Interviewer: What surface does this binder cover?

Designer: A mostly helical face of glutamyl-tRNA amidotransferase from Candidatus Berkelbacteria, where hydrophobic side chains lie among lysines and an arginine. The structures are models, so every binding effect is a prediction rather than a measurement.

Interviewer: The target sequence is: MLEEKINTDLITALKAKDVLKTSVLRLIKASIENKKIINHGEIDDDQILLVIKTELKQANETLDSLEKNDRDTQEQSAKIAVIKSYLPKQMEKNELEEIIASAIKSTNAQGISDMGKVIGQVMLQVKGQADGSVVSKIVKEKLS

The starting binder, a 63-residue miniprotein, is: MSRRRRRRKRRRLRRFRDYFQEIATKVAMKVIDDDDDQIKKIIKVLDEIDQLLERLFQRLLRQ

Here is the predicted structure of the unmutated complex.
Amino acid sequence: MLEEKINTDLITALKAKDVLKTSVLRLIKASIENKKIINHGEIDDDQILLVIKTELKQANETLDSLEKNDRDTQEQSAKIAVIKSYLPKQMEKNELEEIIASAIKSTNAQGISDMGKVIGQVMLQVKGQADGSVVSKIVKEKLS
Amino acid sequence: MSRRRRRRKRRRLRRFRDYFQEIATKVAMKVIDDDDDQIKKIIKVLDEIDQLLERLFQRLLRQ
């Protein structure tokens, strides 16, 4: 269970005096607990992955802000690496574009009205290794 | 309130939260030993601090 791994890794990071990893794991743990409150109960690994993806999005926003202001990004990049280690390996862009092109061909999609069918097939095939908003964007670009 | 002002406020509050959480972590690390029962109690305290910060964060966002 992903939550048990996070809790075990938090104990390990505290014992190791790893401030950076402890901070990331505390943030993830707090977001999981907030999700449990919203859901009025326990959450499964798929819901935990969504929580972690949201944290990754916010961490990337902070990294972008640091870059725009010519600030040091080393610490934030290390935090992002820790967050990513709890997610499935993400698909390369060229691999994703090949899957999207195949889905467009197999569905005979010819325009924007066919986006839902293409996206649905792509999301089944990528199995969480690509963000739905990224898939949507590429599909829209290819069908425009 | 504009979306730009609201996003800037949220970013400032996240930075404050992250800073305070890091301080709490460093303090915990100075008092922690290899006793698993103590570590679990310290984690519970850190969780309570994190929940308090989240409640404060949400109240400040509503203003």

How do they meet?

Designer: The binder's first helix lies over target V19 and T22, and its second over target L10, I11 and L14. Both reach target R26.

Interviewer: The first variant has Q21E, K26R and I39Y. What do those residues touch?

Designer: Binder Q21 makes a backbone hydrogen bond with target R26, binder K26 rests on target V19, and binder I39 on target I11 and K15. The predicted effect is strongly negative, with no reliable placement of the binder. Tyrosine may be too bulky there, but the three mutations cannot be separated.

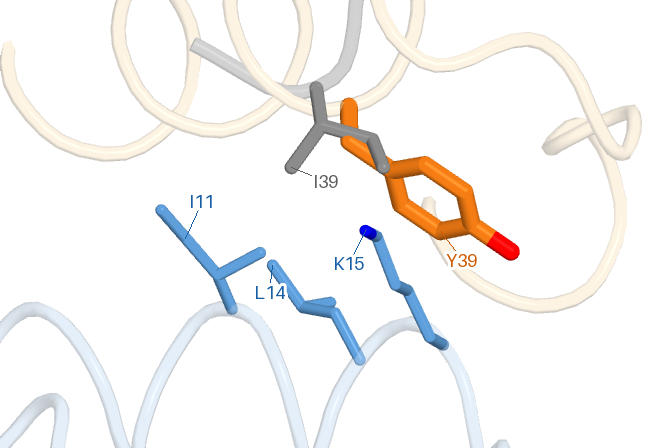
I39Y beside target I11, L14 and K15, with the old side chain gray, the new one orange and target residues blue. In every panel, a dashed line is a polar contact in that particular model; the text goes by what most predictions agree on, which may be fewer bonds.

Interviewer: What about M29Q and L46A?

Designer: Binder M29 spreads across target L14, K17, D18, V19 and T22, while binder L46 leans on target R26. The pair is predicted to weaken binding sharply, and no dependable complex emerges. Both mutations give up hydrophobic surface, a plausible cause.

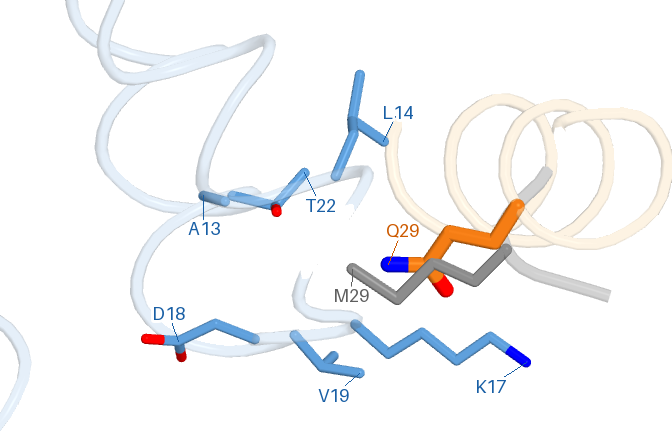
M29Q near target A13, L14, K17, D18, V19 and T22.

Interviewer: And A24T with L46F?

Designer: Binder A24 only grazes target R26, which binder L46 lies against. This variant is predicted to bind more tightly and becomes the working design. T24 hydrogen-bonds to the arginine, and F46 touches both it and target L14. A hydroxyl suits the arginine's tip and a flat ring its long side chain, so either could contribute.

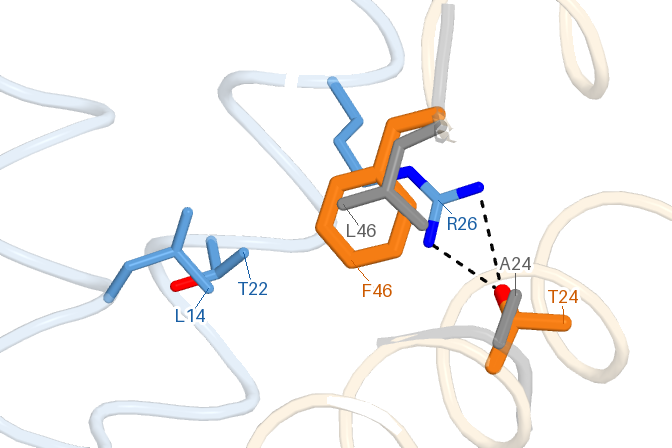
L46F and A24T with target L14, T22 and R26.

Interviewer: Building on that, what do R14I, D18P and Q58M do?

Designer: Binder R14 contacts target Q58 and forms a salt bridge with target E61. Binder D18 and Q58 just brush target K79 and N34, respectively. The mutations are predicted to be harmful. I14 keeps the glutamine contact but loses the bridge, while P18 and M58 hold nothing steadily. Proline may also strain the first helix.

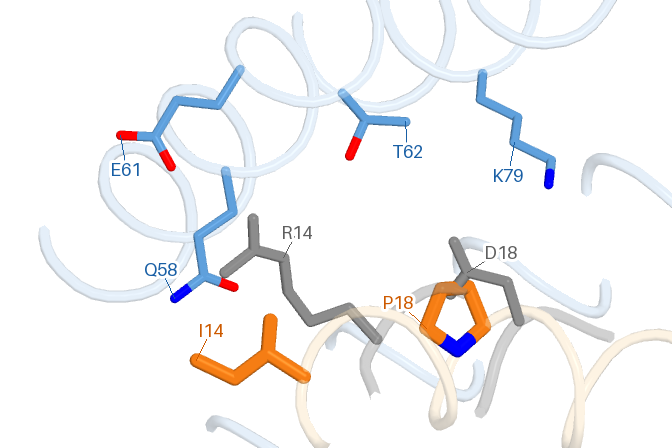
R14I and D18P with target Q58, E61, T62 and K79.

Interviewer: How about R15N, R17E and I43F?

Designer: Binder R15 has no lasting partner, R17 touches target L27, and I43 sits on target L10, I11 and L14. The variant is predicted to destabilize the complex severely, leaving the binder's position uncertain. Phenylalanine might crowd a patch that accommodates isoleucine, although the two lost arginines could matter too.

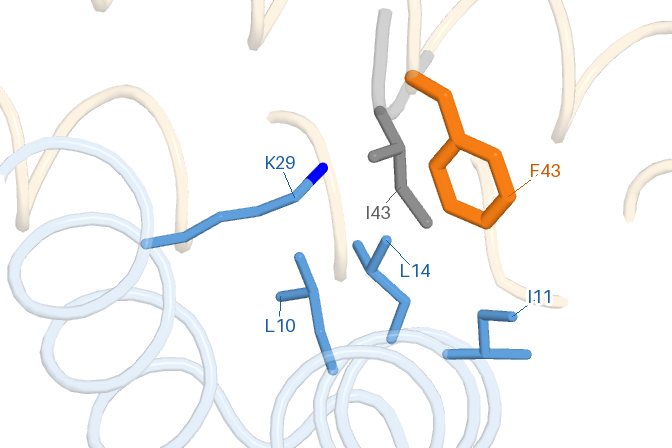
I43F, laid onto the earlier design's pose, with target L10, I11, L14 and K29.

Interviewer: What happens with F46D and I49A?

Designer: Binder F46 spans target L14 and R26, and I49 barely reaches that arginine. The predicted effect is negative, and large. D46 forms a salt bridge with target R26 but leaves L14, and A49 has no steady contact. The charge pair apparently cannot make up for the hydrophobic bulk removed at the two positions.

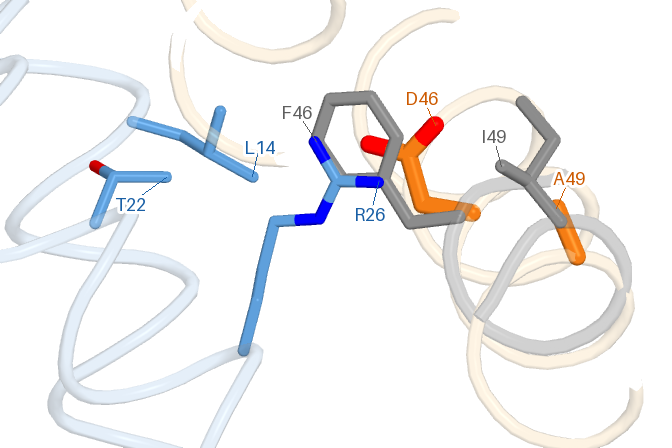
F46D and I49A with target L14, T22 and R26.

Interviewer: And R14S, T25E and F46Q?

Designer: Binder R14 pairs with target E61, and F46 covers target L14 and R26. Binder T25 nestles against target V19 and T22 while hydrogen-bonding to R26. This variant is predicted to bind far more weakly, with no trustworthy arrangement. It removes a salt bridge and a ring, and may bury a charge beside the valine.

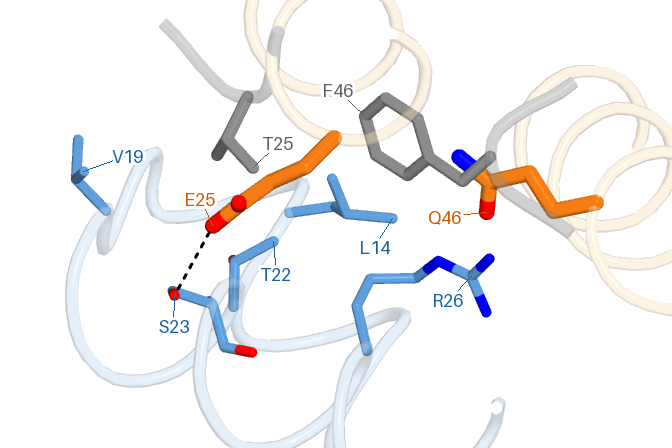
T25E and F46Q with target L14, V19, T22, S23 and R26.

Interviewer: What about M29R with F46I?

Designer: Both binder residues touch target L14, with M29 also covering the loop at target K17 and D18, and F46 meeting target R26. Together the mutations are predicted to be very harmful, and the binder finds no convincing position. Arginine may be unwelcome near the target's lysines, and branched isoleucine may fit differently from a ring.

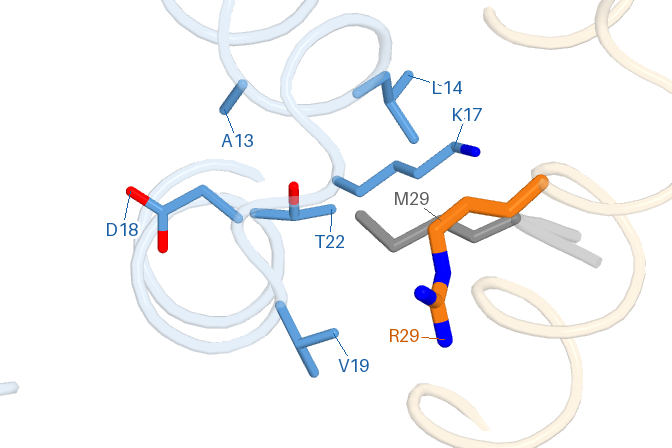
M29R near target A13, L14, K17, D18, V19 and T22.

Interviewer: How do E22K, D47F and D50Q fare?

Designer: Binder E22 sits near the like-charged target E75, while D47 and D50 form salt bridges with target K29 and R26, respectively. The set is predicted to weaken binding greatly, and the model settles on no clear complex. Any relief of repulsion is probably outweighed by losing both bridges.

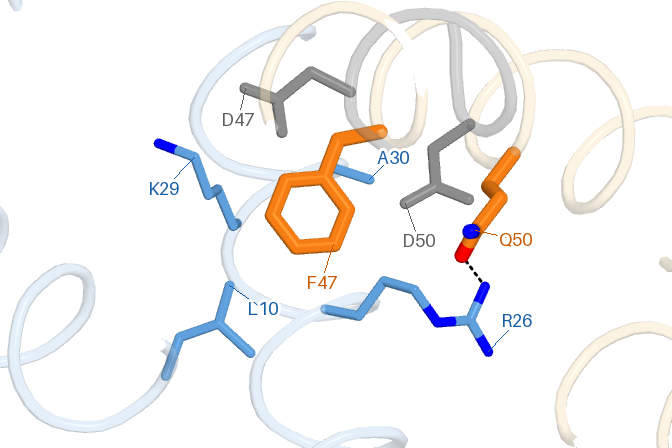
D47F and D50Q with target L10, R26, K29 and A30.

Interviewer: What of R15K, M29F and I39T?

Designer: Binder R15 has no regular contact, M29 covers the target from L14 to T22, and I39 touches target I11, L14 and K15. The predicted effect is negative. K15 on the binder stays free and F29 keeps methionine's partners, but T39 retains only target L14, which binder F46 loses. Thinner hydrophobic packing is a likely reason.

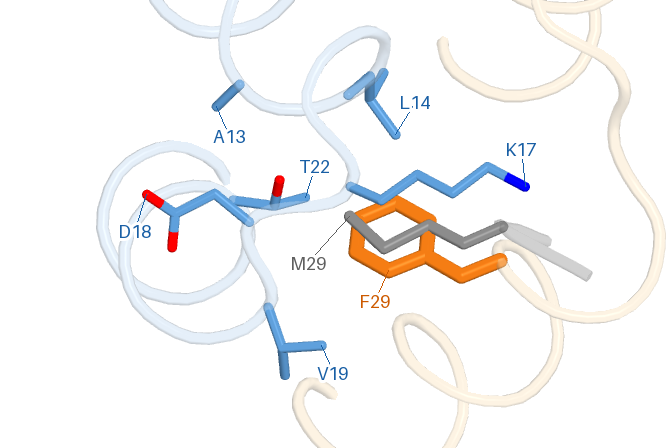
M29F near target A13, L14, K17, D18, V19 and T22.

Interviewer: And R15M, T25I and D50Y?

Designer: Binder R15 is unengaged, whereas T25 hydrogen-bonds to target R26 and D50 pairs with its charge. The variant is predicted to destabilize the complex substantially. M15 skims target T62, I25 lies against target V19, T22, S23 and R26, and Y50 meets target L27 and A30. That added packing seems a poor trade for two of the arginine's polar partners.

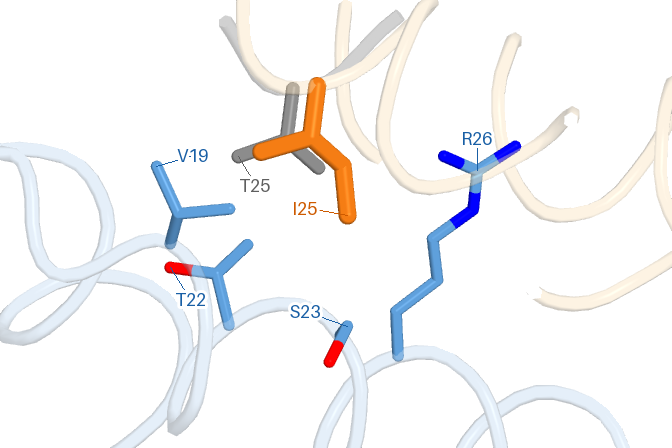
T25I with target V19, T22, S23 and R26.

Interviewer: What do R10E, D18E and M29I bring?

Designer: Binder R10 has no steady partner, D18 hardly touches target K79, and M29 lies over the target loop and its flanks. These mutations are predicted to strengthen binding, and all three join the working design. E10 stays free, E18 reaches target L27, and I29 touches target K17 and V19, keeping the backbone hydrogen bond to K17. Position 29 now has fewer partners, so the gain may come from glutamate's longer reach or from reduced positive charge facing a lysine-rich surface.

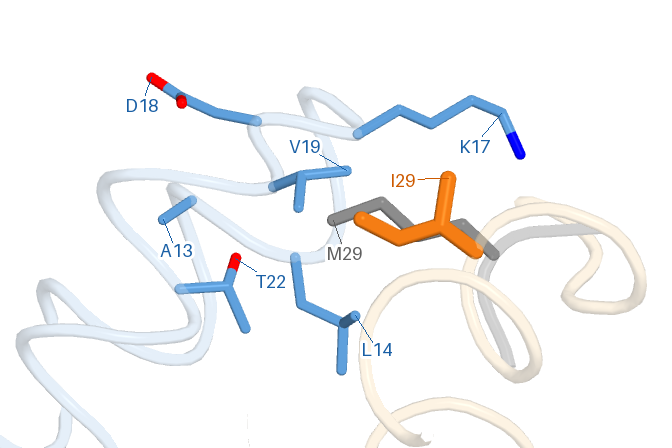
M29I near target A13, L14, K17, D18, V19 and T22.

Interviewer: From there, what about R15A, T24E and E54G?

Designer: Binder R15 grazes target S65, T24 hydrogen-bonds to target R26, and E54 to target N34. The variant is predicted to bind more weakly. E24 gains a salt bridge with the arginine, but A15 and G54 have no steady contacts. Glycine gives up the asparagine and may loosen the second helix, so E24 need not be the cause.

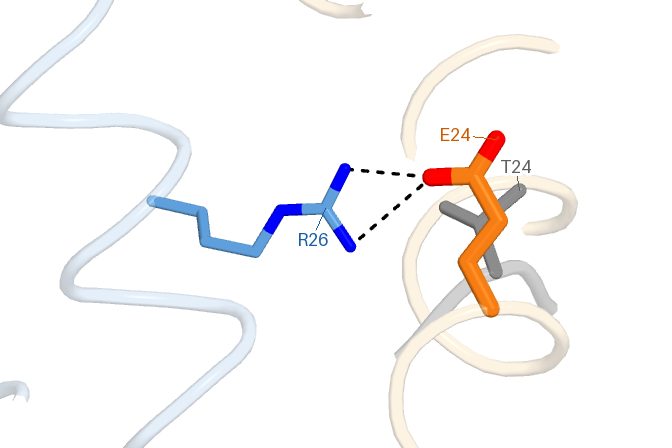
T24E beside target R26.

Interviewer: And F20L with R55Q?

Designer: Neither binder residue has a lasting contact with the target. The pair is predicted to be harmless, with no clear gain, so the working design stands. The replacements also stay off the interface, which probably explains the tolerance.

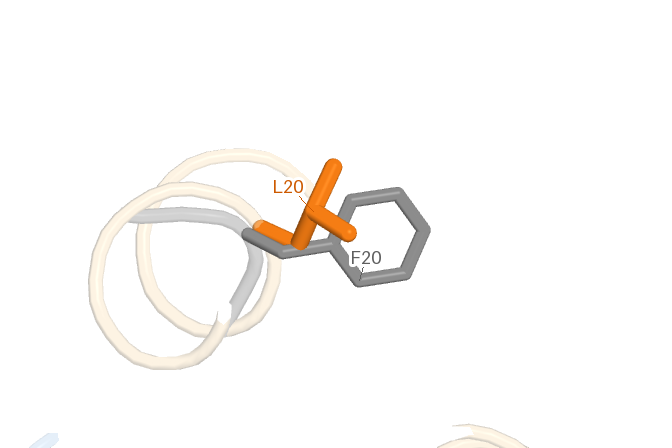
F20L, with no target residue close enough to draw.

Interviewer: How about Q21G, D34F and D50Q?

Designer: Binder Q21 lies against target R26 and L27, D34 brushes target K15, and D50 touches target A30 while pairing with R26. The predicted effect is heavily negative, with no credible docking. Two side chains around the arginine change at once, and glycine may additionally weaken the first helix.

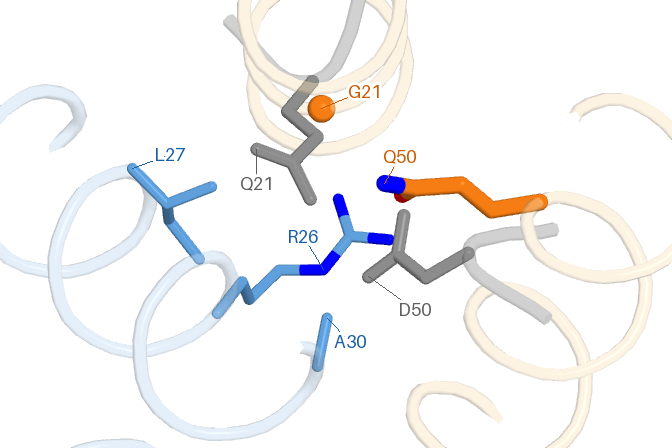
Q21G and D50Q with target R26, L27 and A30.

Interviewer: What happens with D36N and F46E?

Designer: Binder D36 forms a salt bridge with target K15, and F46 now rests only on target R26. The mutations are predicted to weaken binding. N36 keeps a hydrogen bond to the lysine. E46 gains a salt bridge with the arginine, but binder T25 loses its hydrogen bond there. As with aspartate, an acid may be a poor substitute for the ring, though the lost lysine bridge could share the blame.

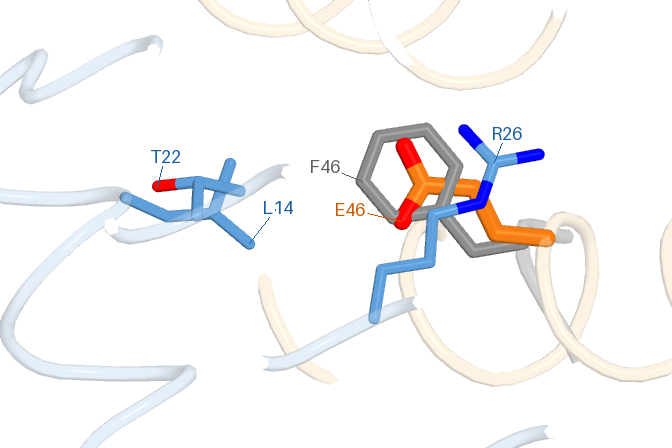
F46E with target L14, T22 and R26.

Interviewer: And I32L, D37E and R55Q?

Designer: Binder I32, in the connecting loop, touches target L14 and makes a backbone hydrogen bond with target K17. Binder D37 and R55 have no steady partners. The predicted effect is neutral, and nothing is carried forward. L32 still covers the leucine, which may be enough, even though binder positions 29 and 32 both lose their hydrogen bonds to K17.

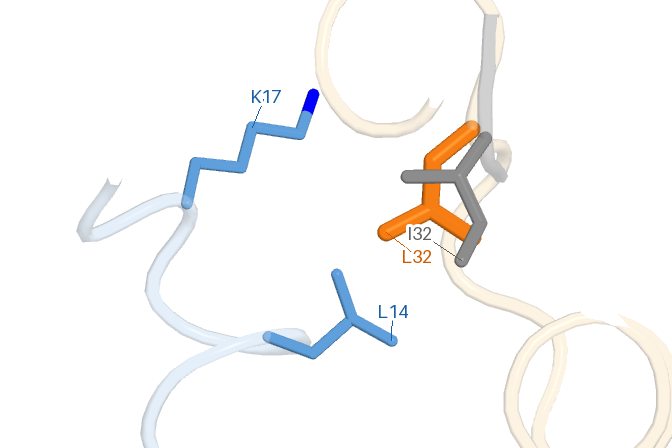
I32L with target L14 and K17.

Interviewer: What do R14T, I39D and E54M do?

Designer: Binder R14 contacts target Q58 and E61, I39 rests on target K15, and E54 hydrogen-bonds to target N34. The combination is predicted to be harmful. T14 loses the salt bridge, M54 touches the asparagine without bonding, and D39 meets the lysine without forming a bridge. Binder I43 also loses target I11, suggesting that aspartate disturbs the hydrophobic patch.

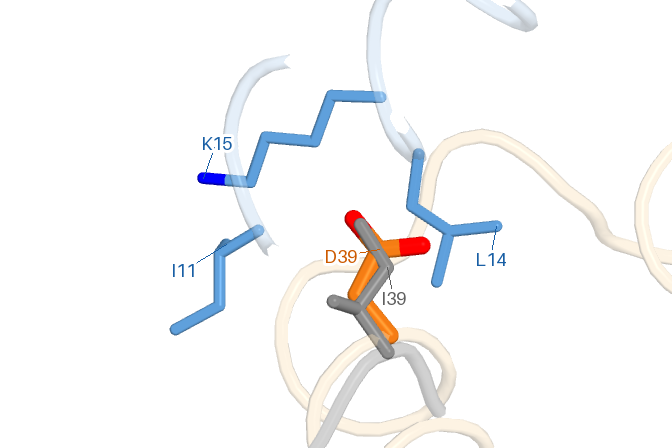
I39D with target I11, L14 and K15.

Interviewer: What about R15M, I32L and Q58K?

Designer: Binder R15 skims target S65, I32 meets target L14 and K17, and binder Q58 has no steady contact. Predicted binding is essentially unchanged. M15 is free, L32 again keeps the leucine, and K58 hydrogen-bonds to target N34. That bond may offset those lost at target K17, or all may matter little.

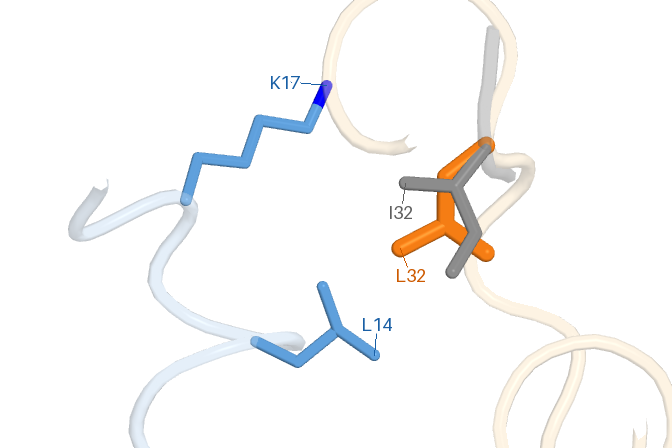
I32L with target L14 and K17.

Interviewer: Which design comes out best overall?

Designer: The one carrying R10E, D18E, A24T, M29I and L46F. It is predicted to bind far more tightly than the start, with a confidently modelled interface.

Its sequence is: MSRRRRRRKERRLRRFREYFQEITTKVAIKVIDDDDDQIKKIIKVFDEIDQLLERLFQRLLRQ

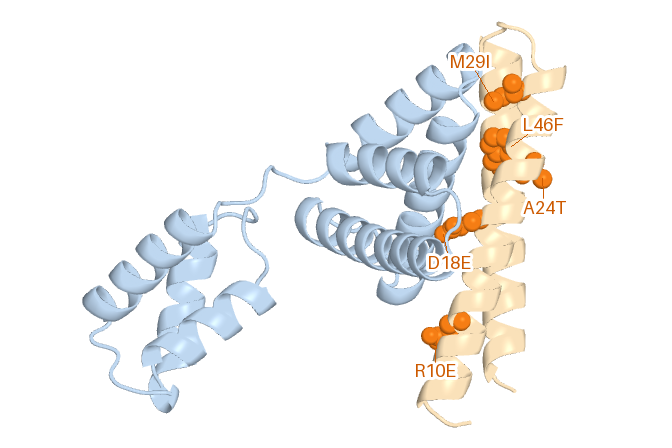
The whole final complex, with the target pale blue, the binder pale orange and side chains that differ from the start as orange spheres.

Interviewer: So what does this target want from a binder?

Designer: Since mutations always come in groups, the lessons are inferences. The predictions favor surrounding target R26 with complementary side chains: Q21 alongside it, hydroxyls at binder positions 24 and 25, an aromatic ring at 46 and aspartate at 50. They also favor medium-sized aliphatic residues at binder positions 29, 32, 39, 42 and 43, covering the target from L10 to V19, with leucine tolerated at 32.

Around that center, they favor binder D36 and D47 facing target K15 and K29, binder R14 facing target E61, and binder E18 and E54 reaching target L27 and N34. Binder positions 20, 37 and 55 appear permissive.

The predictions argue against polar or charged replacements at binder positions 29, 39 and 46, removing the acid at 50, and putting glycine or proline into the helices. Even a new salt bridge to target R26 is not favored when it comes at the cost of hydrophobic packing.